The target is a ribosomal L7Ae/L30e/S12e/Gadd45 family protein from Eubacteriales.

Target sequence: MQKNKLLSMLGIAKRAGALSMGHDAAVNSLFSKKAEAIVLACDVSQRAERDMRILAEKHGSGVCVFRADITMEEIFLACGYKAGILAVCNPEFSKKIISLINE

Starting nanobody, numbered sequentially along the chain: QVQLQESGGGLVQAGGSLRLSCAASGSSPLAPMWTWYRQAPGKQREWVATMTVAHDMYYASSVEGRFTLSRDNAKNTVYLQMNSLKPEDTAVYYCNLHQTQLIYWGQGTQVTVSS

Predicted starting complex, target first:
Amino acid sequence: MQKNKLLSMLGIAKRAGALSMGHDAAVNSLFSKKAEAIVLACDVSQRAERDMRILAEKHGSGVCVFRADITMEEIFLACGYKAGILAVCNPEFSKKIISLINE
Amino acid sequence: QVQLQESGGGLVQAGGSLRLSCAASGSSPLAPMWTWYRQAPGKQREWVATMTVAHDMYYASSVEGRFTLSRDNAKNTVYLQMNSLKPEDTAVYYCNLHQTQLIYWGQGTQVTVSS
Repeated sequence: MQKNKLLSMLGIAKRAGALSMGHDAAVNSLFSKKAEAIVLACDVSQRAERDMRILAEKHGSGVCVFRADITMEEIFLACGYKAGILAVCNPEFSKKIISLINE
Repeated sequence: QVQLQESGGGLVQAGGSLRLSCAASGSSPLAPMWTWYRQAPGKQREWVATMTVAHDMYYASSVEGRFTLSRDNAKNTVYLQMNSLKPEDTAVYYCNLHQTQLIYWGQGTQVTVSS
């Protein structure tokens, strides 16, 4: 299933050092221009989503924000760290993760 | 406790093939995740391919369709079959084995692809 493949790819990206997890880490990745994409858990609040989309637009220079059909608990099981906001900081992983989200 | 030994690197002409091996010795970890990375001179180390515990295989876009993971459980060895090699594939290739809190790295094997 694509959800399991998305979670597996997030886990691989985390282990490869390509994933910044949590609000502050994701914001720092946007400001330092390391973020290629932002991924939001489906159970993050609408306010958190709106605020992150605003920050990405102002500071991300074309970084897209995706709300994926995965929960913070599922992210924890796949990556070993619980977070609702993720920055993907590698172009290869970003392409793979976006593809899995859009399928 | 686990030692990883890569082999199979070398010099090959563009369009050629090589098979890298990563053999684990010592205490065998239960249900490991195997990953290949590579690092070219002056570049950051990049992810190449991963075999999960469930035997799902994931590849970087630059190698998908050309590189294939396989394993021999009896030898505790993972292979990376590299076909249609390009000069851009020139790098030191590293085997990584990950299991929960245990992470093991090989010493690397040089792959050089001449034009």

All structures and binding outcomes here are computed predictions rather than measurements.

The first candidate carries Tyr59Phe in the binder's CDR2. Basically, it leaves predicted binding where it was, and the starting design remains the reference. Both residues hydrogen-bond to target Lys96 through their backbone, which probably makes the hydroxyl dispensable.

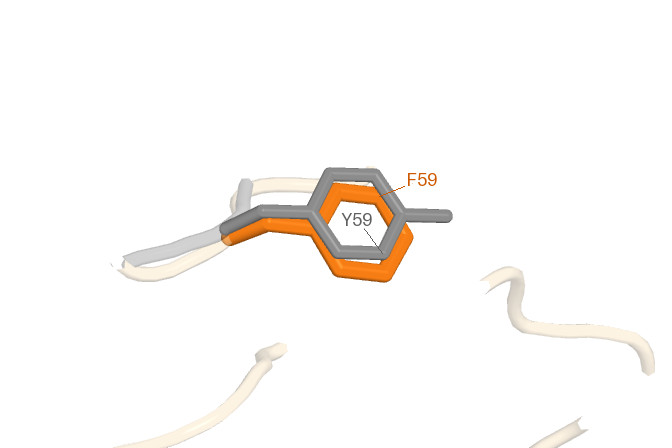
Tyr59Phe, with no target residue near enough to draw; close-ups show old side chains in gray, new ones in orange and target residues in blue. Each close-up shows one of several predicted models, with close polar atoms joined by dashes; a bond that most other predictions lack is treated as absent in the text.

Met33Glu, in CDR1, is predicted to favor complex formation, and this candidate becomes the reference. Methionine rests against target Arg15; glutamate keeps that contact and adds a salt bridge. The charge pairing appears to outweigh the loss of binder His98's hydrogen bond to the same arginine.

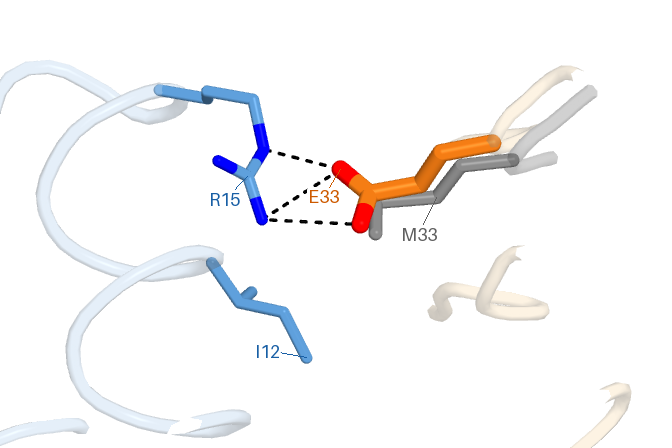
Met33Glu with target Ile12 and Arg15.

According to the prediction, the CDR2 variant Tyr58Leu binds worse than the reference. Tyrosine lies across Ser8, Met9 and Ile12 on a target helix, whereas leucine only grazes Met9. The binder shifts, and its Glu64 loses a salt bridge to target Lys96. Hydrophobicity alone seems unable to replace the broad ring.

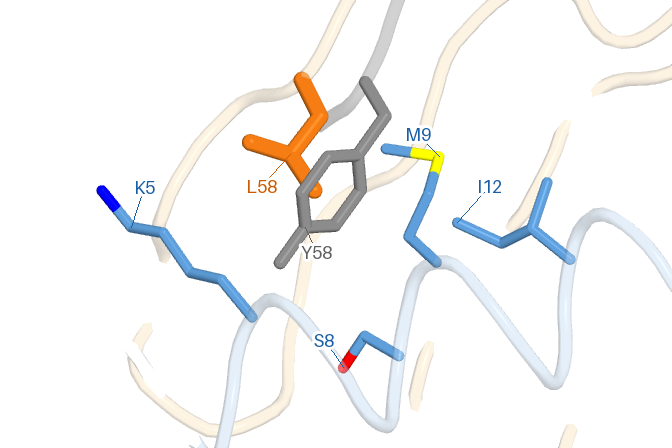
Tyr58Leu with target Lys5, Ser8, Met9 and Ile12.

The complex with the binder bearing Thr50Gly and Tyr59Phe, both in CDR2, is expected to be far looser than with the reference. Glycine gives up threonine's contact with target Ile12, and the pose moves, while Phe59 keeps its backbone bond. Since Tyr59Phe was neutral earlier, the missing threonine is the likelier cause.

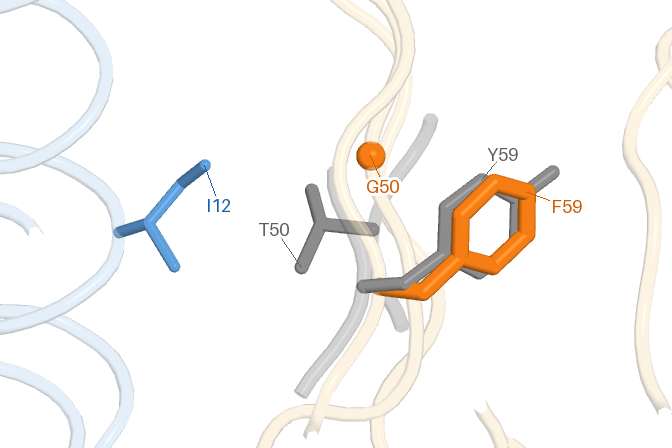
Thr50Gly and Tyr59Phe with target Ile12.

Basically, Tyr59Leu pushes predicted binding neither up nor down. The backbone bond to target Lys96 survives, suggesting that this position needs no ring. Binder Glu33 loses its packing against target Arg15 but retains the salt bridge.

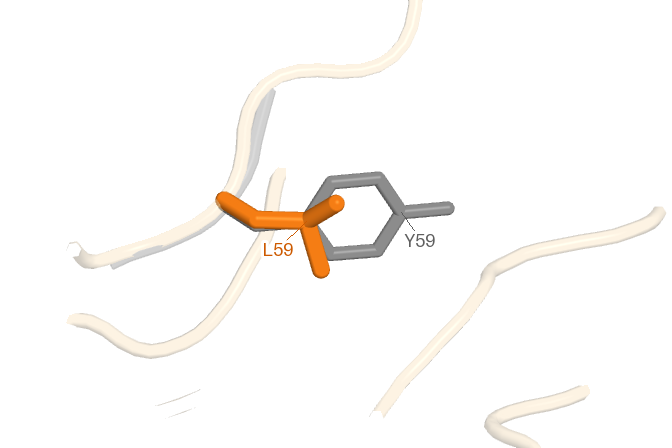
Tyr59Leu, with no target residue close enough to show.

Pairing Tyr58Val with Tyr59Trp is predicted to disfavor complex formation. Valine keeps only a slight touch on target Met9, and tryptophan merely brushes target Lys96 in place of the backbone bond. The binder moves and loses its Glu64 salt bridge. This resembles Tyr58Leu, though either substitution could contribute.

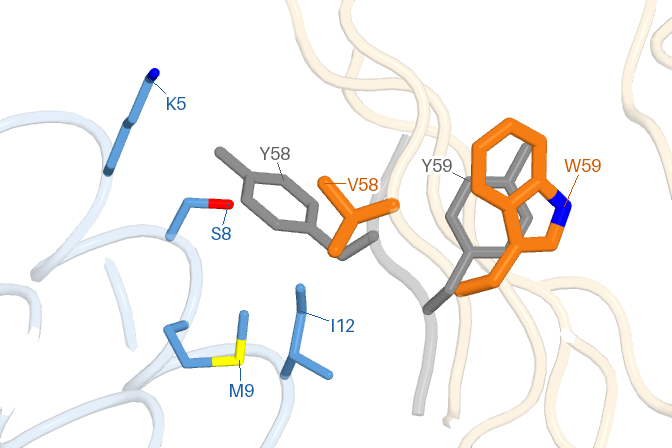
Tyr58Val and Tyr59Trp with target Lys5, Ser8, Met9 and Ile12.

According to the prediction, the Thr50Val variant binds far worse than the reference. Valine swaps a hydroxyl for a methyl and still contacts target Ile12, so its own contact does not explain the drop. Among other rearrangements, binder Trp47 leaves target Ile12 and binder Tyr58 leaves target Ser8, hinting that threonine helps organize its neighbors.

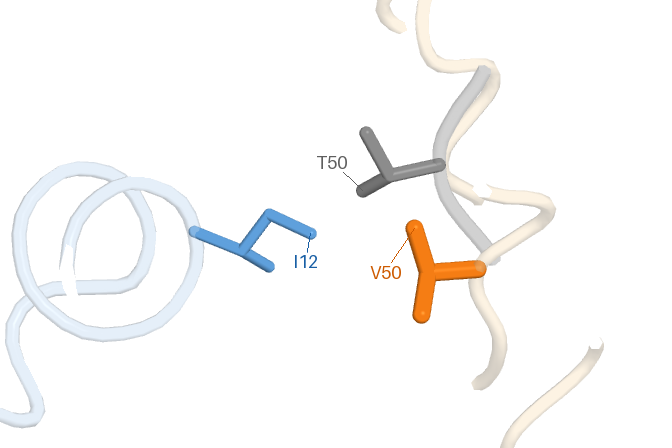
Thr50Val with target Ile12.

With Glu33Asp and Thr50Ile, the modelled complex is much looser than the reference. No reliable pose emerges, so the fate of the contacts with target Arg15 and Ile12 is unknown. A shorter acid might reach the arginine poorly and isoleucine might disturb the local packing, but their effects cannot be separated.

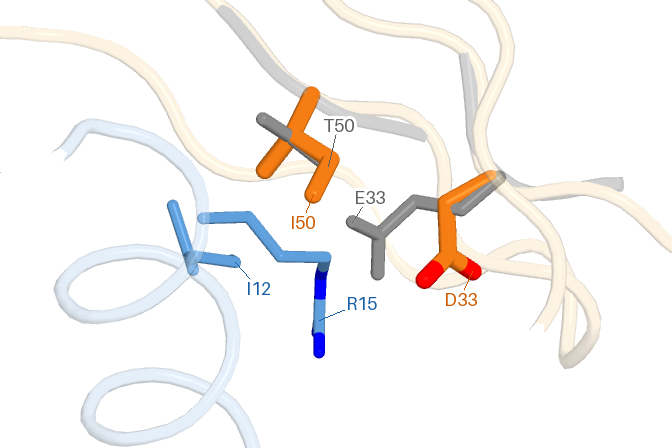
Glu33Asp and Thr50Ile laid onto the reference pose, with target Ile12 and Arg15.

Basically, combining Tyr58Leu with His98Trp in CDR3 pushes predicted binding downward. Tryptophan keeps histidine's contact with target Arg15, extends to target Ala78, Cys79 and Gly80, and hydrogen-bonds to the Ala78 backbone. Leucine, however, only skims target Lys5, Met9 and Ile12. The added surface apparently does not make up for the missing tyrosine.

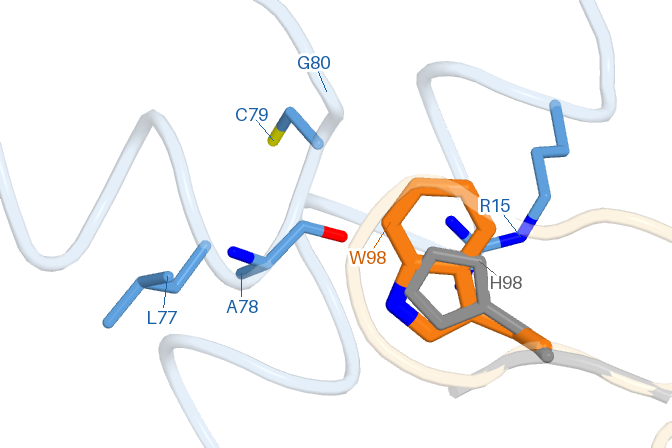
His98Trp, with the old binder laid onto the new pose, beside target Arg15, Leu77, Ala78, Cys79 and Gly80.

Glu33Pro together with Tyr59Arg is expected to strongly disfavor complex formation. The binder cannot be placed with confidence, leaving no new contacts to interpret. Proline removes the charge that paired with target Arg15 and may distort CDR1, while arginine adds positive charge near an already basic site; either could matter.

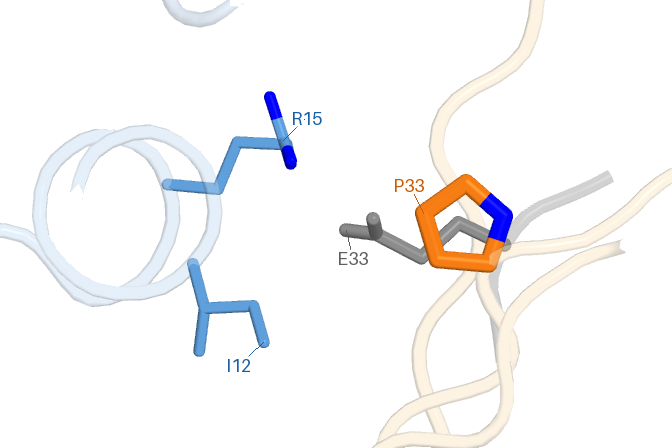
Glu33Pro laid onto the reference pose, with target Ile12 and Arg15.

According to the prediction, the candidate with Leu30Gly in CDR1 and Tyr58Phe binds about as well as the reference, which stays unchanged. Position 30 makes no lasting target contact before or after. Phenylalanine covers target Ser8, Met9 and Ile12 as tyrosine does and also reaches Lys5, suggesting that the ring matters more than its hydroxyl.

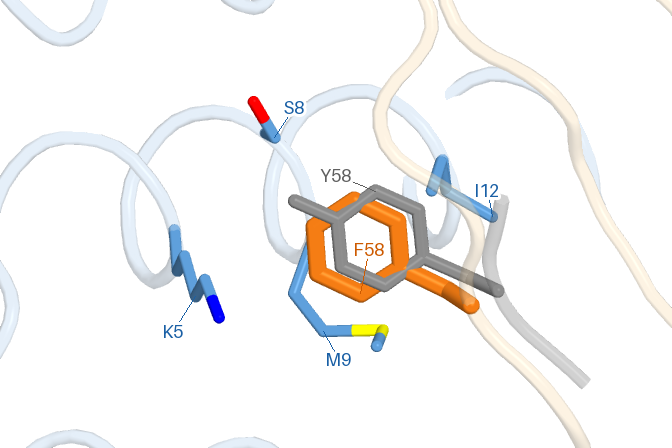
Tyr58Phe with target Lys5, Ser8, Met9 and Ile12.

The complex with the binder bearing Tyr58His and His98Asn is predicted to be far looser than the reference. Asparagine still meets target Arg15, but histidine retains only target Met9 from tyrosine's footprint. Its smaller, more polar ring may suit this patch poorly, although neither substitution is tested alone.

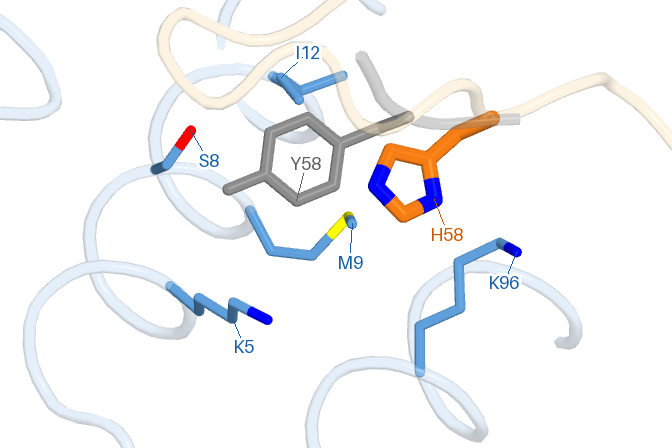
Tyr58His with target Lys5, Ser8, Met9, Ile12 and Lys96.

Basically, Tyr58Lys pushes predicted binding sharply downward. The ring's packing gives way to glancing contacts with target Lys5 and Met9, the pose changes, and binder Tyr59 loses its backbone bond to target Lys96. A flexible, charged chain is probably a poor cover for target Met9 and Ile12.

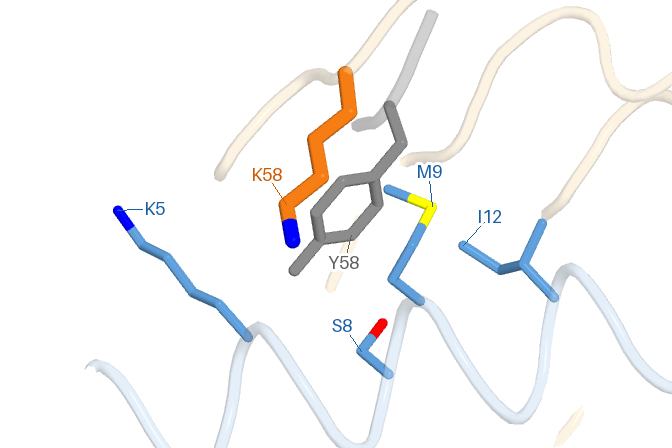
Tyr58Lys with target Lys5, Ser8, Met9 and Ile12.

Tyr58Ser is computed to strongly disfavor complex formation. Serine holds none of tyrosine's contacts with the target helix, and the displaced binder again loses its backbone bond to target Lys96. A hydroxyl on so short a side chain appears to be no substitute for the ring.

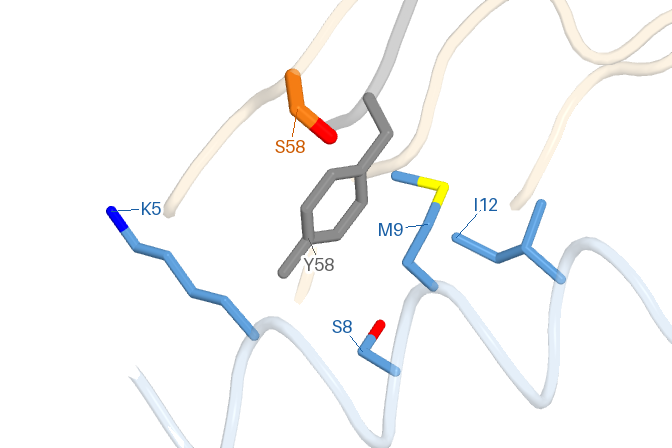
Tyr58Ser with target Lys5, Ser8, Met9 and Ile12.

According to the prediction, the variant with Tyr58Arg and His98Asp binds far worse than the reference. Aspartate adds a salt bridge to target Arg15. The new arginine lies against target Lys5 and hydrogen-bonds to Ser8 but abandons Met9 and Ile12, and the binder shifts, losing its Glu64 salt bridge. The polar gains seem insufficient to offset these losses.

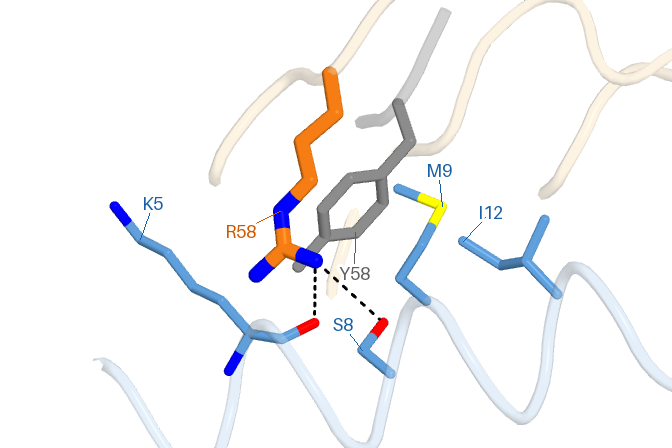
Tyr58Arg with target Lys5, Ser8, Met9 and Ile12.

The complex with the binder bearing Tyr59Phe, now alongside Glu33, is expected to be about as tight as the reference. The backbone bond to target Lys96 again persists without the hydroxyl, and the substitution is not carried forward.

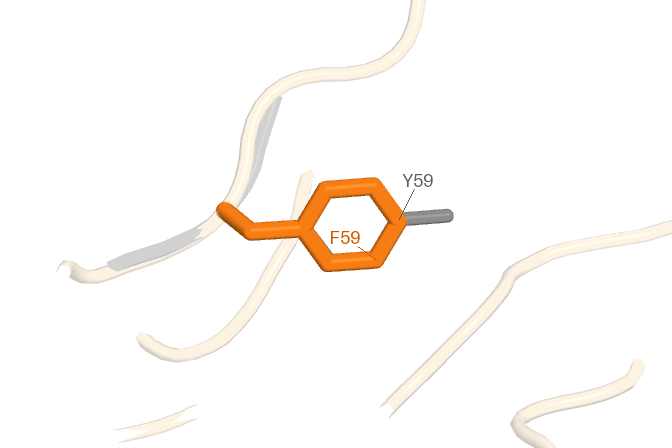
Tyr59Phe, with no target residue near enough to draw.

Basically, His98Tyr and Ile103Gln, both in CDR3, push predicted binding upward, and this candidate becomes the reference. Tyrosine takes over histidine's packing against target Arg15. Where isoleucine had no stable contact, glutamine's amide hydrogen-bonds to that arginine's backbone. Engaging Arg15 more fully may explain the gain, but the credit belongs to the pair.

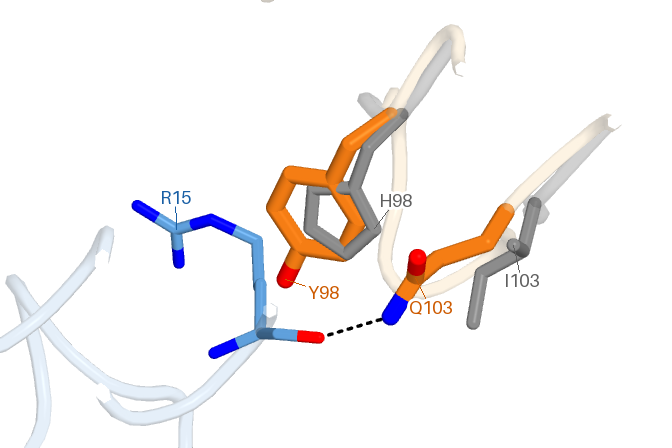
His98Tyr and Ile103Gln with target Arg15.

Tyr58Lys, made on this new reference, is predicted to strongly disfavor complex formation. Instead of covering the helix, lysine sits near target Lys5, where the like charges probably repel. The binder moves and loses its backbone bond to target Lys96, much as it did before CDR3 changed.

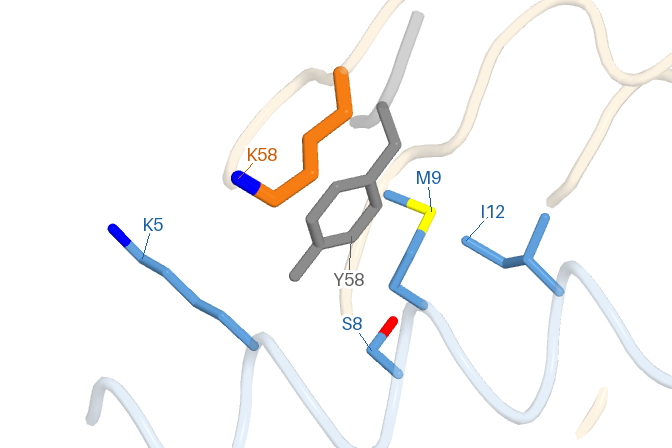
Tyr58Lys with target Lys5, Ser8, Met9 and Ile12.

The best design overall carries Met33Glu, His98Tyr and Ile103Gln. It is predicted to bind far better than the starting nanobody, and its interface is modelled with confidence.

Final sequence: QVQLQESGGGLVQAGGSLRLSCAASGSSPLAPEWTWYRQAPGKQREWVATMTVAHDMYYASSVEGRFTLSRDNAKNTVYLQMNSLKPEDTAVYYCNLYQTQLQYWGQGTQVTVSS

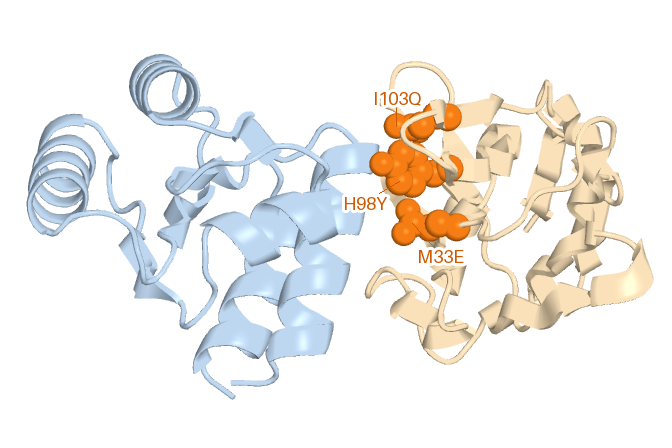
The final complex, with the target in pale blue, the binder in pale orange and the side chains from Met33Glu, His98Tyr and Ile103Gln as orange spheres.

For this target, the predictions favor a binder that covers the hydrophobic patch at target Met9 and Ile12 and complements the charges around it. Binder position 58 does best with a tyrosine or phenylalanine ring, and position 50 with threonine, alongside framework Trp47. Around target Arg15, they favor glutamate at binder position 33 for a salt bridge, with Tyr98 and Gln103 together supplying packing and a bond to the backbone.

The modelled interface also keeps binder Tyr37 against target Ala16, binder Ser61 hydrogen-bonded to target Glu92 and binder Glu64 paired with target Lys96, although these positions, like Trp47, are never varied. Binder position 59 acts through its backbone and accepts tyrosine, phenylalanine or leucine.

The predictions argue against aliphatic, small polar or positively charged side chains at binder position 58, and against replacing Thr50, even with similarly shaped valine. Aspartate and proline at position 33 are suspect, though seen only in combinations. Contacts gained elsewhere do not rescue predicted binding in any candidate that gives up the aromatic cover of target Met9 and Ile12.